The binder in this study covered a mostly helical surface of a bacterial response regulator. Methionines, leucines and phenylalanines made much of that surface greasy, with acidic side chains scattered among them and a loop and a short strand along the way. The binder, a 65-residue miniprotein, met it chiefly with its first and third helices.

The target sequence: MNHRILVIDDDPKILETCQMILAPETSKAGEELESMAGELFEEEVENGPDETLNIKFEVTTANEGKIGVDEVGKALQAEQPFTMAFVDIRMPYGIDGLETARQILSIDPDMEIIILTGYSDTPRQSMARQLGVSNFQLLKKPFDPDELMQMAQFLAHRHDMHQRRGEQSK

The starting binder: SIDLRAVYRRGLELAAGEPTEAEFEEIFRDFERVLEQVAGDPGAASPFYRLLYVLRMKRARARAQ

This is the structural model for those sequences.
């Protein structure tokens, strides 16, 4: 498992959809396809296609902001931190999405944040002020499966590039 | 009816090479057909979504040149 993803949304359909797209149950057809990639790149070990093709995800879901924040703390304590969190901007119980994201970043400032927004909501600059950072992403609902996968792969690749830079600093 | 393995292999070959615009257009059409065919099998769809990202980024880089 290369990257752990947290999805925080009170809508169970969003939680299920994200899991099915990002970390579906293994199928025989899917395993055969993935083994094909391994066979092809074994012949071109260091010059194969983009590394993002090899990125794998594990998805954890939370249906409330506080539950999501607790999961971040537990993951960090277990030394298995999340790479990113998708956080719905509007949740009817407990803390809202921007406050949820702010608390996550106070616990683990290295996490990537994606705000799920359903409408023309608060301007990005206002969200940045409330979060205290400007490098978060937005994903508008409803989203296509390829939009979700593209966002996750981009951010995971960026995280892997940061890890590689840390290794080279020695 | 569309051959999943053949489409995926072609996608991998294009990702490792330098596809022409026509080759990109063809593979994206084939991916759409595949993803419709495997809509009921997320495990089979996932490799195609992941490779689709790689191909889209490659096309974007080629167009920027």
């Amino acid at each position: 498992m290369n990257h752990r993803i947290l999805v925080i949304d009170d809508d169970p359909k969003i939680l299920e959809t994200c899991q099915m797209i990002l970390a579906p149950e293994t199928s025989k057809a899917g395993e055969e396809l993935e083994s094909m990639a391994g066979e092809l790149f074994e012949e071109e070990v260091e010059n194969g296609p983009d590394e993002t093709l090899n990125i794998k995800f594990e998805v954890t879901t939370a249906n409330e902001g506080k539950i999501g924040v607790d999961e971040v703390g537990k993951a960090l304590q277990a030394e298995q931190p999340f790479t990113m969190a998708f956080v719905d901007i509007r949740m009817p119980y407990g803390i809202d999405g921007l406050e949820t994201a702010r608390q996550i970043l106070s616990i683990d400032p290295d996490m990537e944040i994606i705000i799920l927004t359903g409408y023309s909501d608060t301007p990005r600059q206002s969200m940045a002020r409330q979060l205290g950072v400007s490098n978060f992403q937005l994903l508008k609902k409803p989203f296509d499966p390829d939009e979700l996968m593209q966002m996750a792969q981009f951010l995971a690749h960026r995280h892997d590039m940061h890890q590689r830079r840390g290794e080279q600093s020695k | 009816s569309i051959d999943l393995r053949a489409v995926y292999r072609r996608g991998l070959e294009l990702a490792a090479g330098e596809p022409t615009e026509a080759e990109f257009e063809e593979i994206f059409r084939d991916f759409e057909r595949v993803l419709e065919q495997v809509a009921g099998d997320p495990g089979a769809a996932s490799p195609f979504y992941r490779l689709l990202y790689v191909l889209r980024m490659k096309r974007a880089r080629a167009r920027a040149q």

All structures and binding effects here are model predictions, and experiments might tell a different story. Each variant was made by mutating the running best, initially the starting binder, and was then compared with it.

The first variant, Tyr8Trp with Ala16Leu, was predicted to leave the binder's hold on the target far looser. Tyr8, on the first helix, had rested against the target's Leu33, while Ala16 had no lasting contact. The variant could not be placed on the target with confidence. Tryptophan may have been too bulky for the spot, but the two mutations could not be judged separately, and both were dropped.

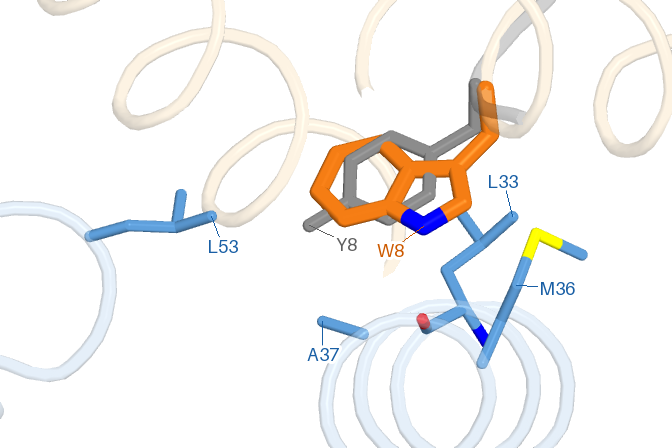
Tyr8Trp overlaid on the earlier pose near Leu33, Met36, Ala37 and Leu53, with the old side chain gray, the new one orange and target residues blue. Only one of the repeated predictions is pictured each time, with dashes for its possible hydrogen bonds; the discussion ignores those that don't recur across predictions.

In terms of predicted binding, Pro47Gln was an improvement. This third-helix proline had lain against the target's Leu33 and Glu34, and glutamine kept both contacts while also reaching Gly30. Elsewhere, the binder's Leu4 met Leu33 and its Arg5 formed a salt bridge with Glu32, though Ala44 lost a backbone hydrogen bond to the target's Ser27. Glutamine's longer reach and greater ease in a helix may both have helped. This became the running best.

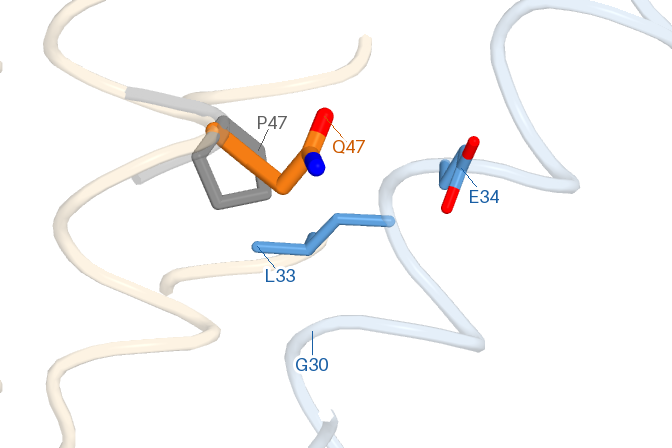
Pro47Gln beside the target's Gly30, Leu33 and Glu34.

Incorporating Arg5Phe, Asp41His, Ala44Arg and Tyr49Asn was expected to reduce affinity sharply. Arg5 had paired with the target's Glu32, Asp41 had hydrogen-bonded to Ser27, and Tyr49 had lain across Pro145, Asp146 and Met149. Ala44 had only grazed the target. No reliable pose emerged, perhaps because a charge pair, a polar anchor and a broad ring were all replaced at once.

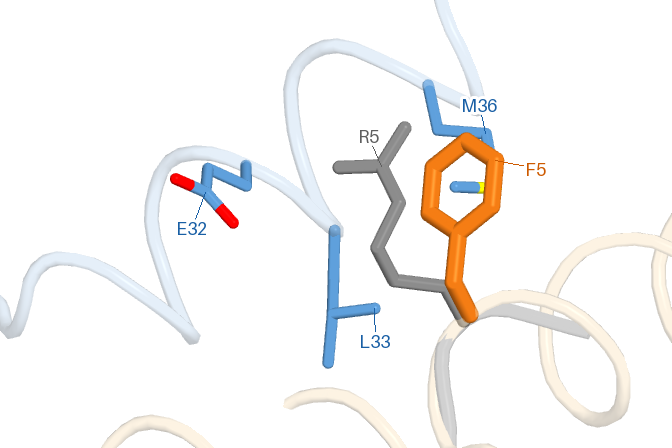
Arg5Phe overlaid on the earlier pose, with the target's Glu32, Leu33 and Met36.

With Ala44Val engineered into the binder, the model found it a looser partner. Alanine had brushed the target's Ser27, Ala29, Gly30 and Leu33, and valine settled against Ala29. That added contact did not explain the loss. One possibility is that a branched side chain, less at home in a helix, sat awkwardly so close to the target. Alanine stayed.

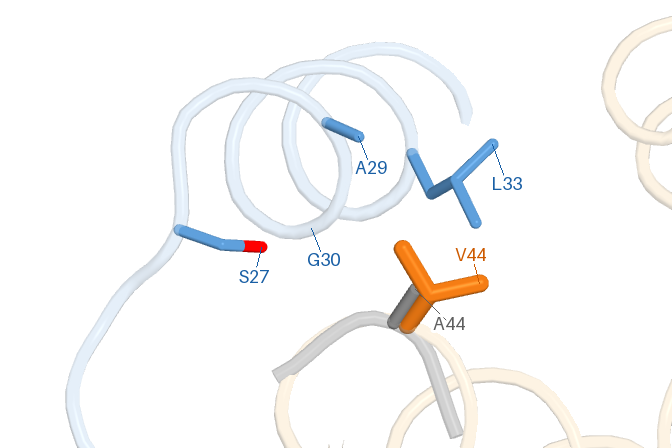
Ala44Val facing the target's Ser27, Ala29, Gly30 and Leu33.

Ala16Arg together with Gly43Ser tightened the predicted hold. Arginine preserved alanine's contact with the target's Phe41 and added a hydrogen bond to the backbone of Leu40. Near the start of the third helix, Gly43 had hardly met the target's loop, whereas serine nestled against Thr26 and Ser27 and hydrogen-bonded to the Ser27 backbone. Both new side chains thus found main-chain partners, and either could have supplied the gain. The pair joined Gln47 in the running best.

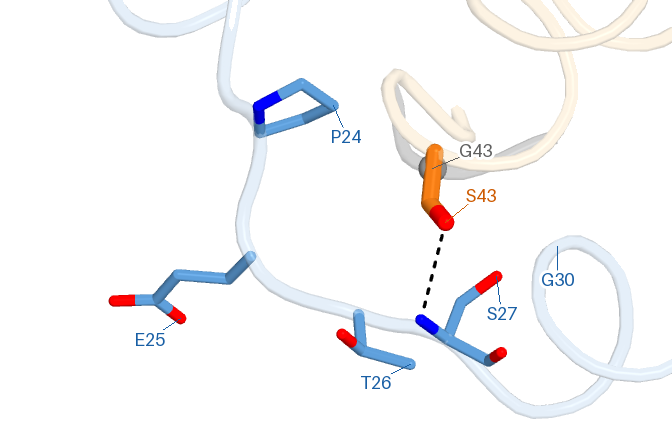
Gly43Ser alongside the target's Pro24, Glu25, Thr26, Ser27 and Gly30.

For computed binding, the set of Ser46Tyr, Gln47Arg, Leu52Gln and Arg56Tyr was a large step backward. Ser46 had tucked against the target's Pro24 and hydrogen-bonded to the Ile21 backbone, Gln47 had covered Leu33 and Glu34, and Arg56 had formed a salt bridge with Asp146, a residue Leu52 only skimmed. The model found no convincing arrangement for the complex. Crowding at position 46 and the loss of charge at 56 were both plausible causes.

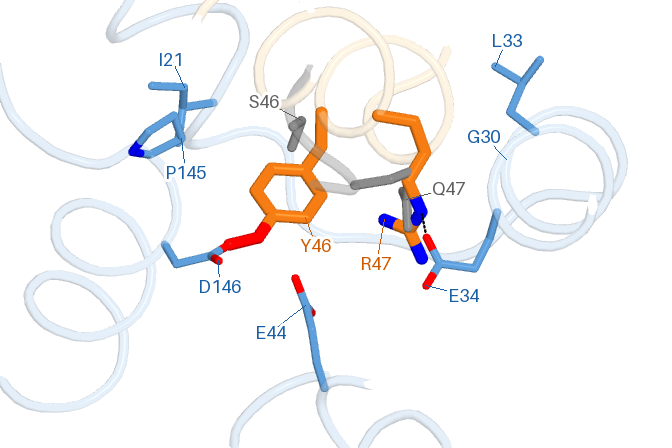
Ser46Tyr and Gln47Arg among target residues including Ile21, Gly30, Leu33 and Glu34.

Introducing Ala15Pro and Pro42Leu lowered the expected affinity. Ala15 had touched the target's Pro49, a contact that proline failed to keep, and neighbouring Arg16 came away from the target's Phe41. Leu42 simply inherited the old contact with Met20. Proline lacks the backbone hydrogen a helix relies on, so it may have disturbed this part of the first helix, although its effect was not isolated.

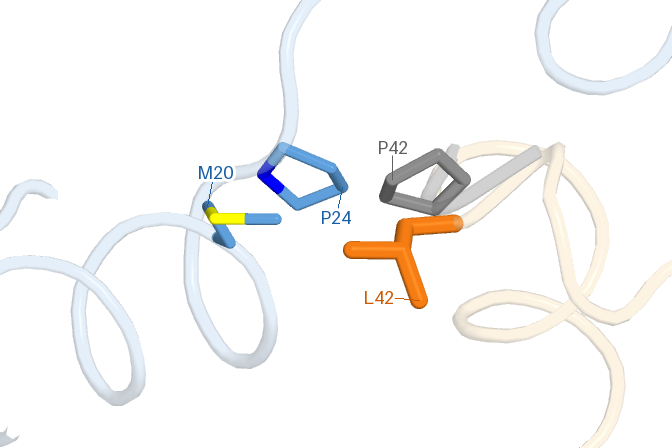
Pro42Leu next to the target's Met20 and Pro24.

Given Arg5Lys and Asp41Glu, the binder was modelled as a looser partner. Both swaps conserved charge, and locally they looked harmless: Lys5 kept arginine's contact with the target's Met36 and formed a salt bridge with Glu32, while Glu41 still hydrogen-bonded to Ser27. However, the binder's Leu4, Ala15 and Val54 lost touch with Leu33, Pro49 and Thr52, respectively. A small change in seating may have outweighed the salt bridge.

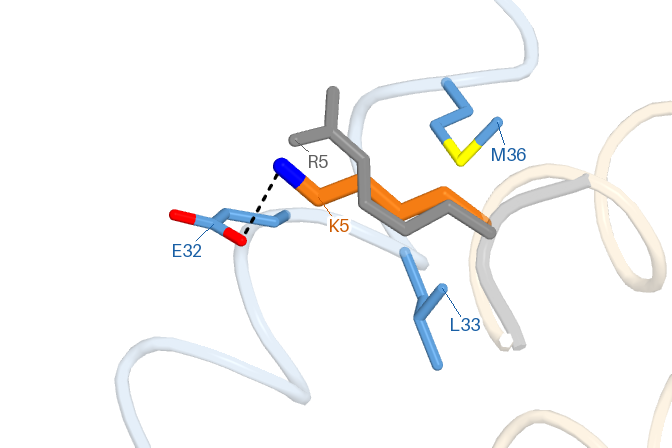
Arg5Lys with the target's Glu32, Leu33 and Met36.

Pro42Tyr plus Arg50Leu left the predicted hold much looser. Tyrosine extended proline's contact with the target's Met20 to include Ile21. Arg50, though, had hydrogen-bonded to the backbone of Leu53 and Ile55, where the target enters its short strand, and had leaned on Leu53 and Met149. Leucine, which has no side-chain donor, touched only Gln153. The binder's Leu12 and Arg16 also left the target's Phe41. The lost hydrogen bonds were the likeliest explanation, though tyrosine could have contributed.

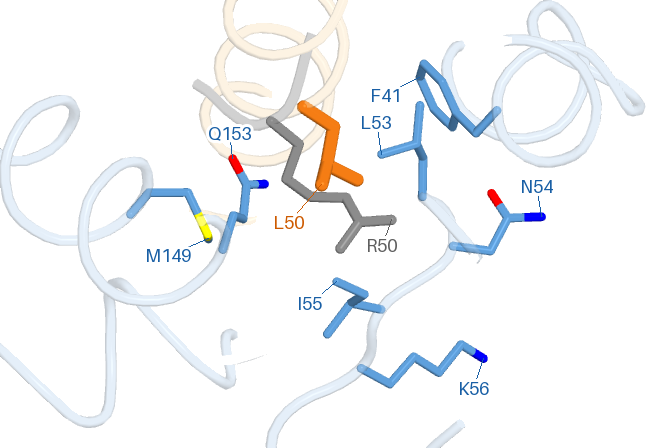
Arg50Leu near the target's Leu53, Asn54, Ile55, Lys56, Met149 and Gln153.

Ala44Val, now in a binder carrying Arg16 and Ser43, was a step backward in predicted binding. Valine pressed on the target's Ala29 and Leu33, which alanine had merely brushed, but farther away the binder's Ala15 lost Pro49 and its Val54 lost Thr52. As before, more contact at position 44 did not pay, suggesting that the site suited a very small side chain.

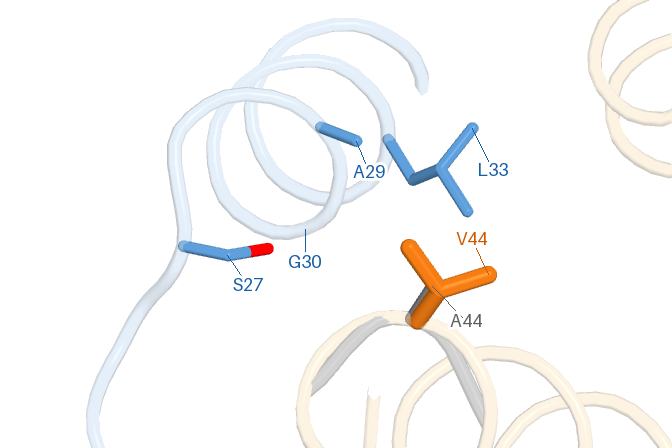
Ala44Val beside the target's Ser27, Ala29, Gly30 and Leu33.

Incorporating Met57Gln was computed to leave affinity about the same. Neither methionine nor glutamine made a steady contact with the target from this spot late in the third helix, which probably explains the indifference. A few contacts shifted elsewhere without much net effect, and the running best kept its methionine.

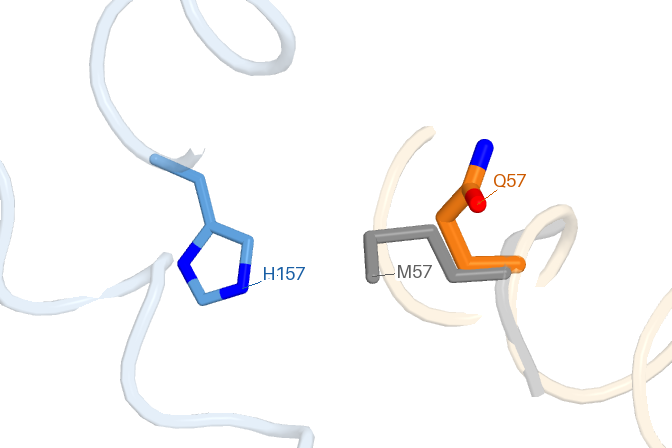
Met57Gln and the target's His157.

With Leu12Phe, Tyr53Phe, Arg56Gly and Met57Ile built in, the binder was predicted to be a far looser partner. Leu12 had fitted among the target's Met36, Ala37, Leu40 and Phe41, Tyr53 had spread over Thr52, Gln150, Gln153 and Phe154, and Arg56 had paired with Asp146. Met57 had been free of the interface. The complex had no dependable pose. A ring in a leucine's place, a missing hydroxyl or a glycine replacing a salt bridge could each have done harm.

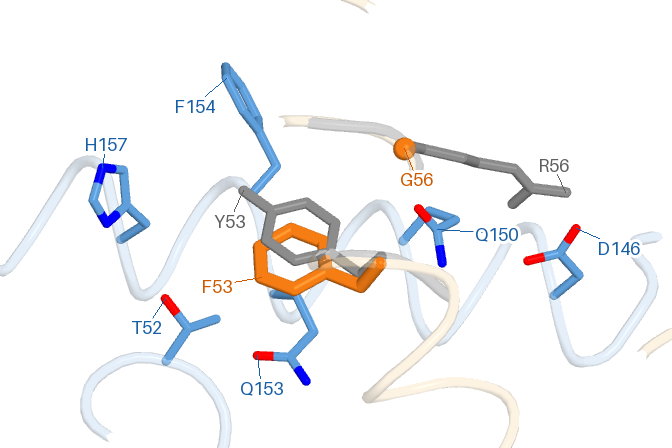
Tyr53Phe and Arg56Gly overlaid on the earlier pose, with the target's Thr52, Asp146, Gln150, Gln153, Phe154 and His157.

Ala44Val combined with Leu52Arg greatly loosened the modelled hold. Both original residues had been marginal contacts, with Leu52 just reaching the target's Asp146, yet the variant could not be confidently positioned. Valine alone had been less damaging in the same binder, which pointed to the arginine or the combination. Despite the nearby acid, leucine may have been needed to support the binder's own fold.

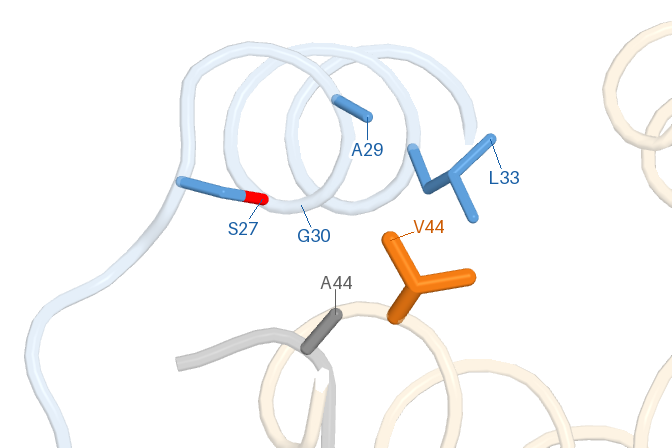
Ala44Val with the target's Ser27, Ala29, Gly30 and Leu33.

In predicted binding, Ser46Asn with Gln47Pro was a major step backward. Asparagine retained serine's hydrogen bond to the target's Ile21 backbone and its contact with Pro24. Proline held on to Leu33 but gave up Glu34. Some polar contacts appeared elsewhere, while the binder's Leu4, Ala15 and Asp41 lost their partners. Since glutamine had already outperformed proline at position 47, suspicion fell mainly on the reversal.

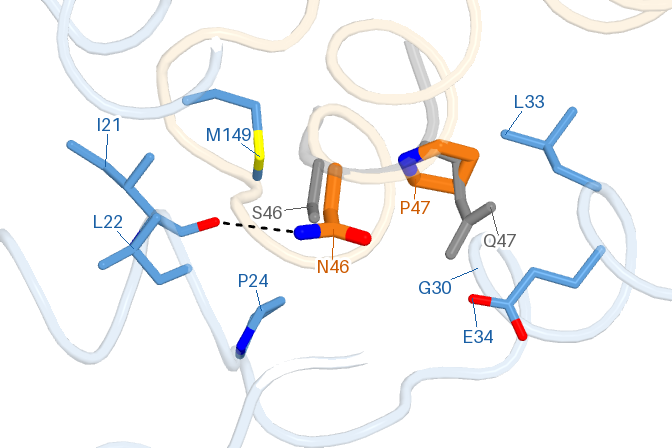
Ser46Asn and Gln47Pro among target residues including Ile21, Pro24, Gly30, Leu33 and Glu34.

Introducing Tyr8Lys was expected to cut affinity steeply. The tyrosine ring had lain on the target's Leu33 and Met36, and with lysine there was no trustworthy pose. Because this mutation came alone, the loss could be assigned to position 8. A flexible, charged side chain was presumably a poor substitute for a flat ring on that greasy patch, even with glutamates close by.

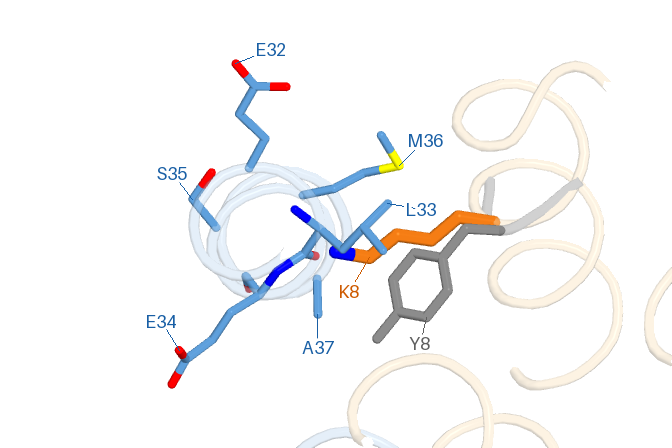
Tyr8Lys overlaid on the earlier pose, against target residues Glu32 through Ala37.

With Leu4Tyr, Ser46Asn, Met57Gln and Arg61Asn engineered in, the model found the binder a tighter partner. Tyr4 kept leucine's contact with the target's Leu33 and also covered Ala29. Asn46 did what serine had done at Ile21 and Pro24, while positions 57 and 61 had no steady contacts before or after. The wider reach of tyrosine was an appealing explanation, especially as Met57Gln alone had been neutral, but it was never tested by itself. All four entered the running best.

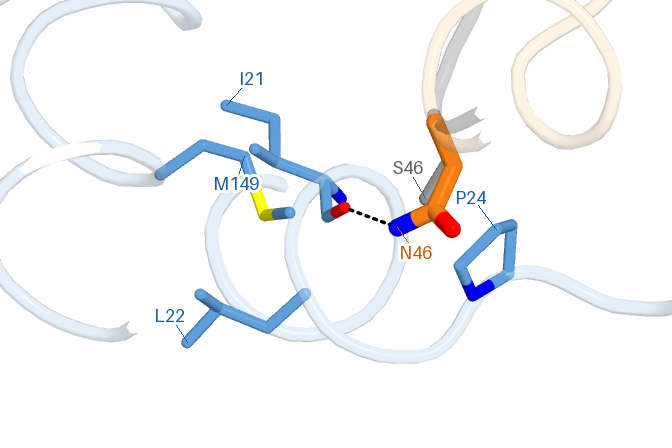
Ser46Asn beside the target's Ile21, Leu22, Pro24 and Met149.

Leu12Val, Pro42Lys, Tyr49Leu and Val54Leu together left the predicted hold far looser. The binder shifted on the target. Val12 retained only Leu40 from the hydrophobic cluster that leucine had filled. Leu49 abandoned the target's Pro145, Asp146, Met149 and Gln150 for Met20, which Lys42 still touched, and Leu54 moved from Pro49, Thr52 and Leu53 to Leu40 and Phe41. The binder's Ser43 and Asn46 lost their hydrogen bonds to the target's backbone. Resizing several packed side chains at once probably spoiled the fit.

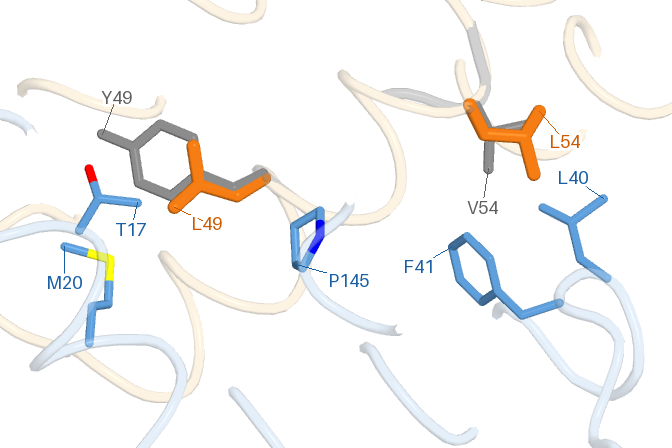
Tyr49Leu and Val54Leu with the old binder overlaid on the new pose, near the target's Thr17, Met20, Leu40, Phe41 and Pro145.

The best design overall therefore carried Leu4Tyr, Ala16Arg, Gly43Ser, Ser46Asn, Pro47Gln, Met57Gln and Arg61Asn. It was predicted to bind far better than the starting binder, with a confidently modelled interface.

Its sequence: SIDYRAVYRRGLELARGEPTEAEFEEIFRDFERVLEQVAGDPSAANQFYRLLYVLRQKRANARAQ

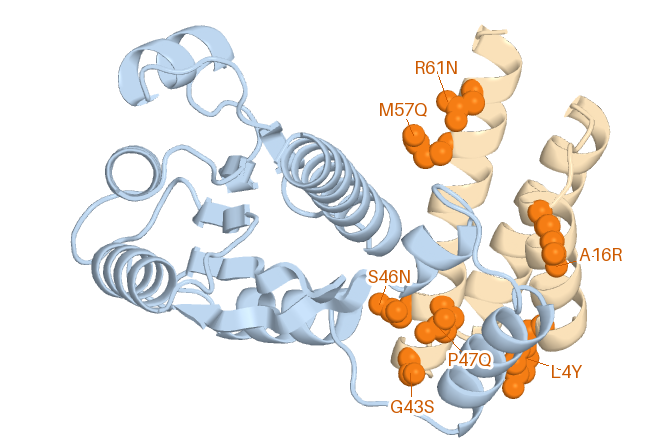
The final complex, with the target pale blue, the binder pale orange and side chains that differ from the start as orange spheres.

On the binder's first helix, the predictions favored nonpolar cover for the target's surface from Ala29 to Phe41: tyrosine at 8, where the evidence was most direct, tyrosine at 4 and leucine at 12, flanked by arginines at 5 and 16. Near the target's loop, they favored compact polar side chains, with Asp41 and Ser43 bonding to Ser27 and Asn46 to the Ile21 backbone. Position 44 did best as alanine, and 47 as glutamine lying across Leu33 and Glu34.

Along the rest of the third helix, the favored design kept broad rings at 49 and 53, a small hydrophobic residue at 54, and arginines at 50 for the target's backbone and at 56 for Asp146, although these were only ever changed in groups. Phe48 and Leu51 added hydrophobic contact but went untested, and position 57 accepted glutamine as readily as methionine. The predictions argued against lysine at 8, valine at 44 and proline at 47, and more tentatively against proline at 15, arginine at 52, or giving up the hydrogen bonds of Arg50.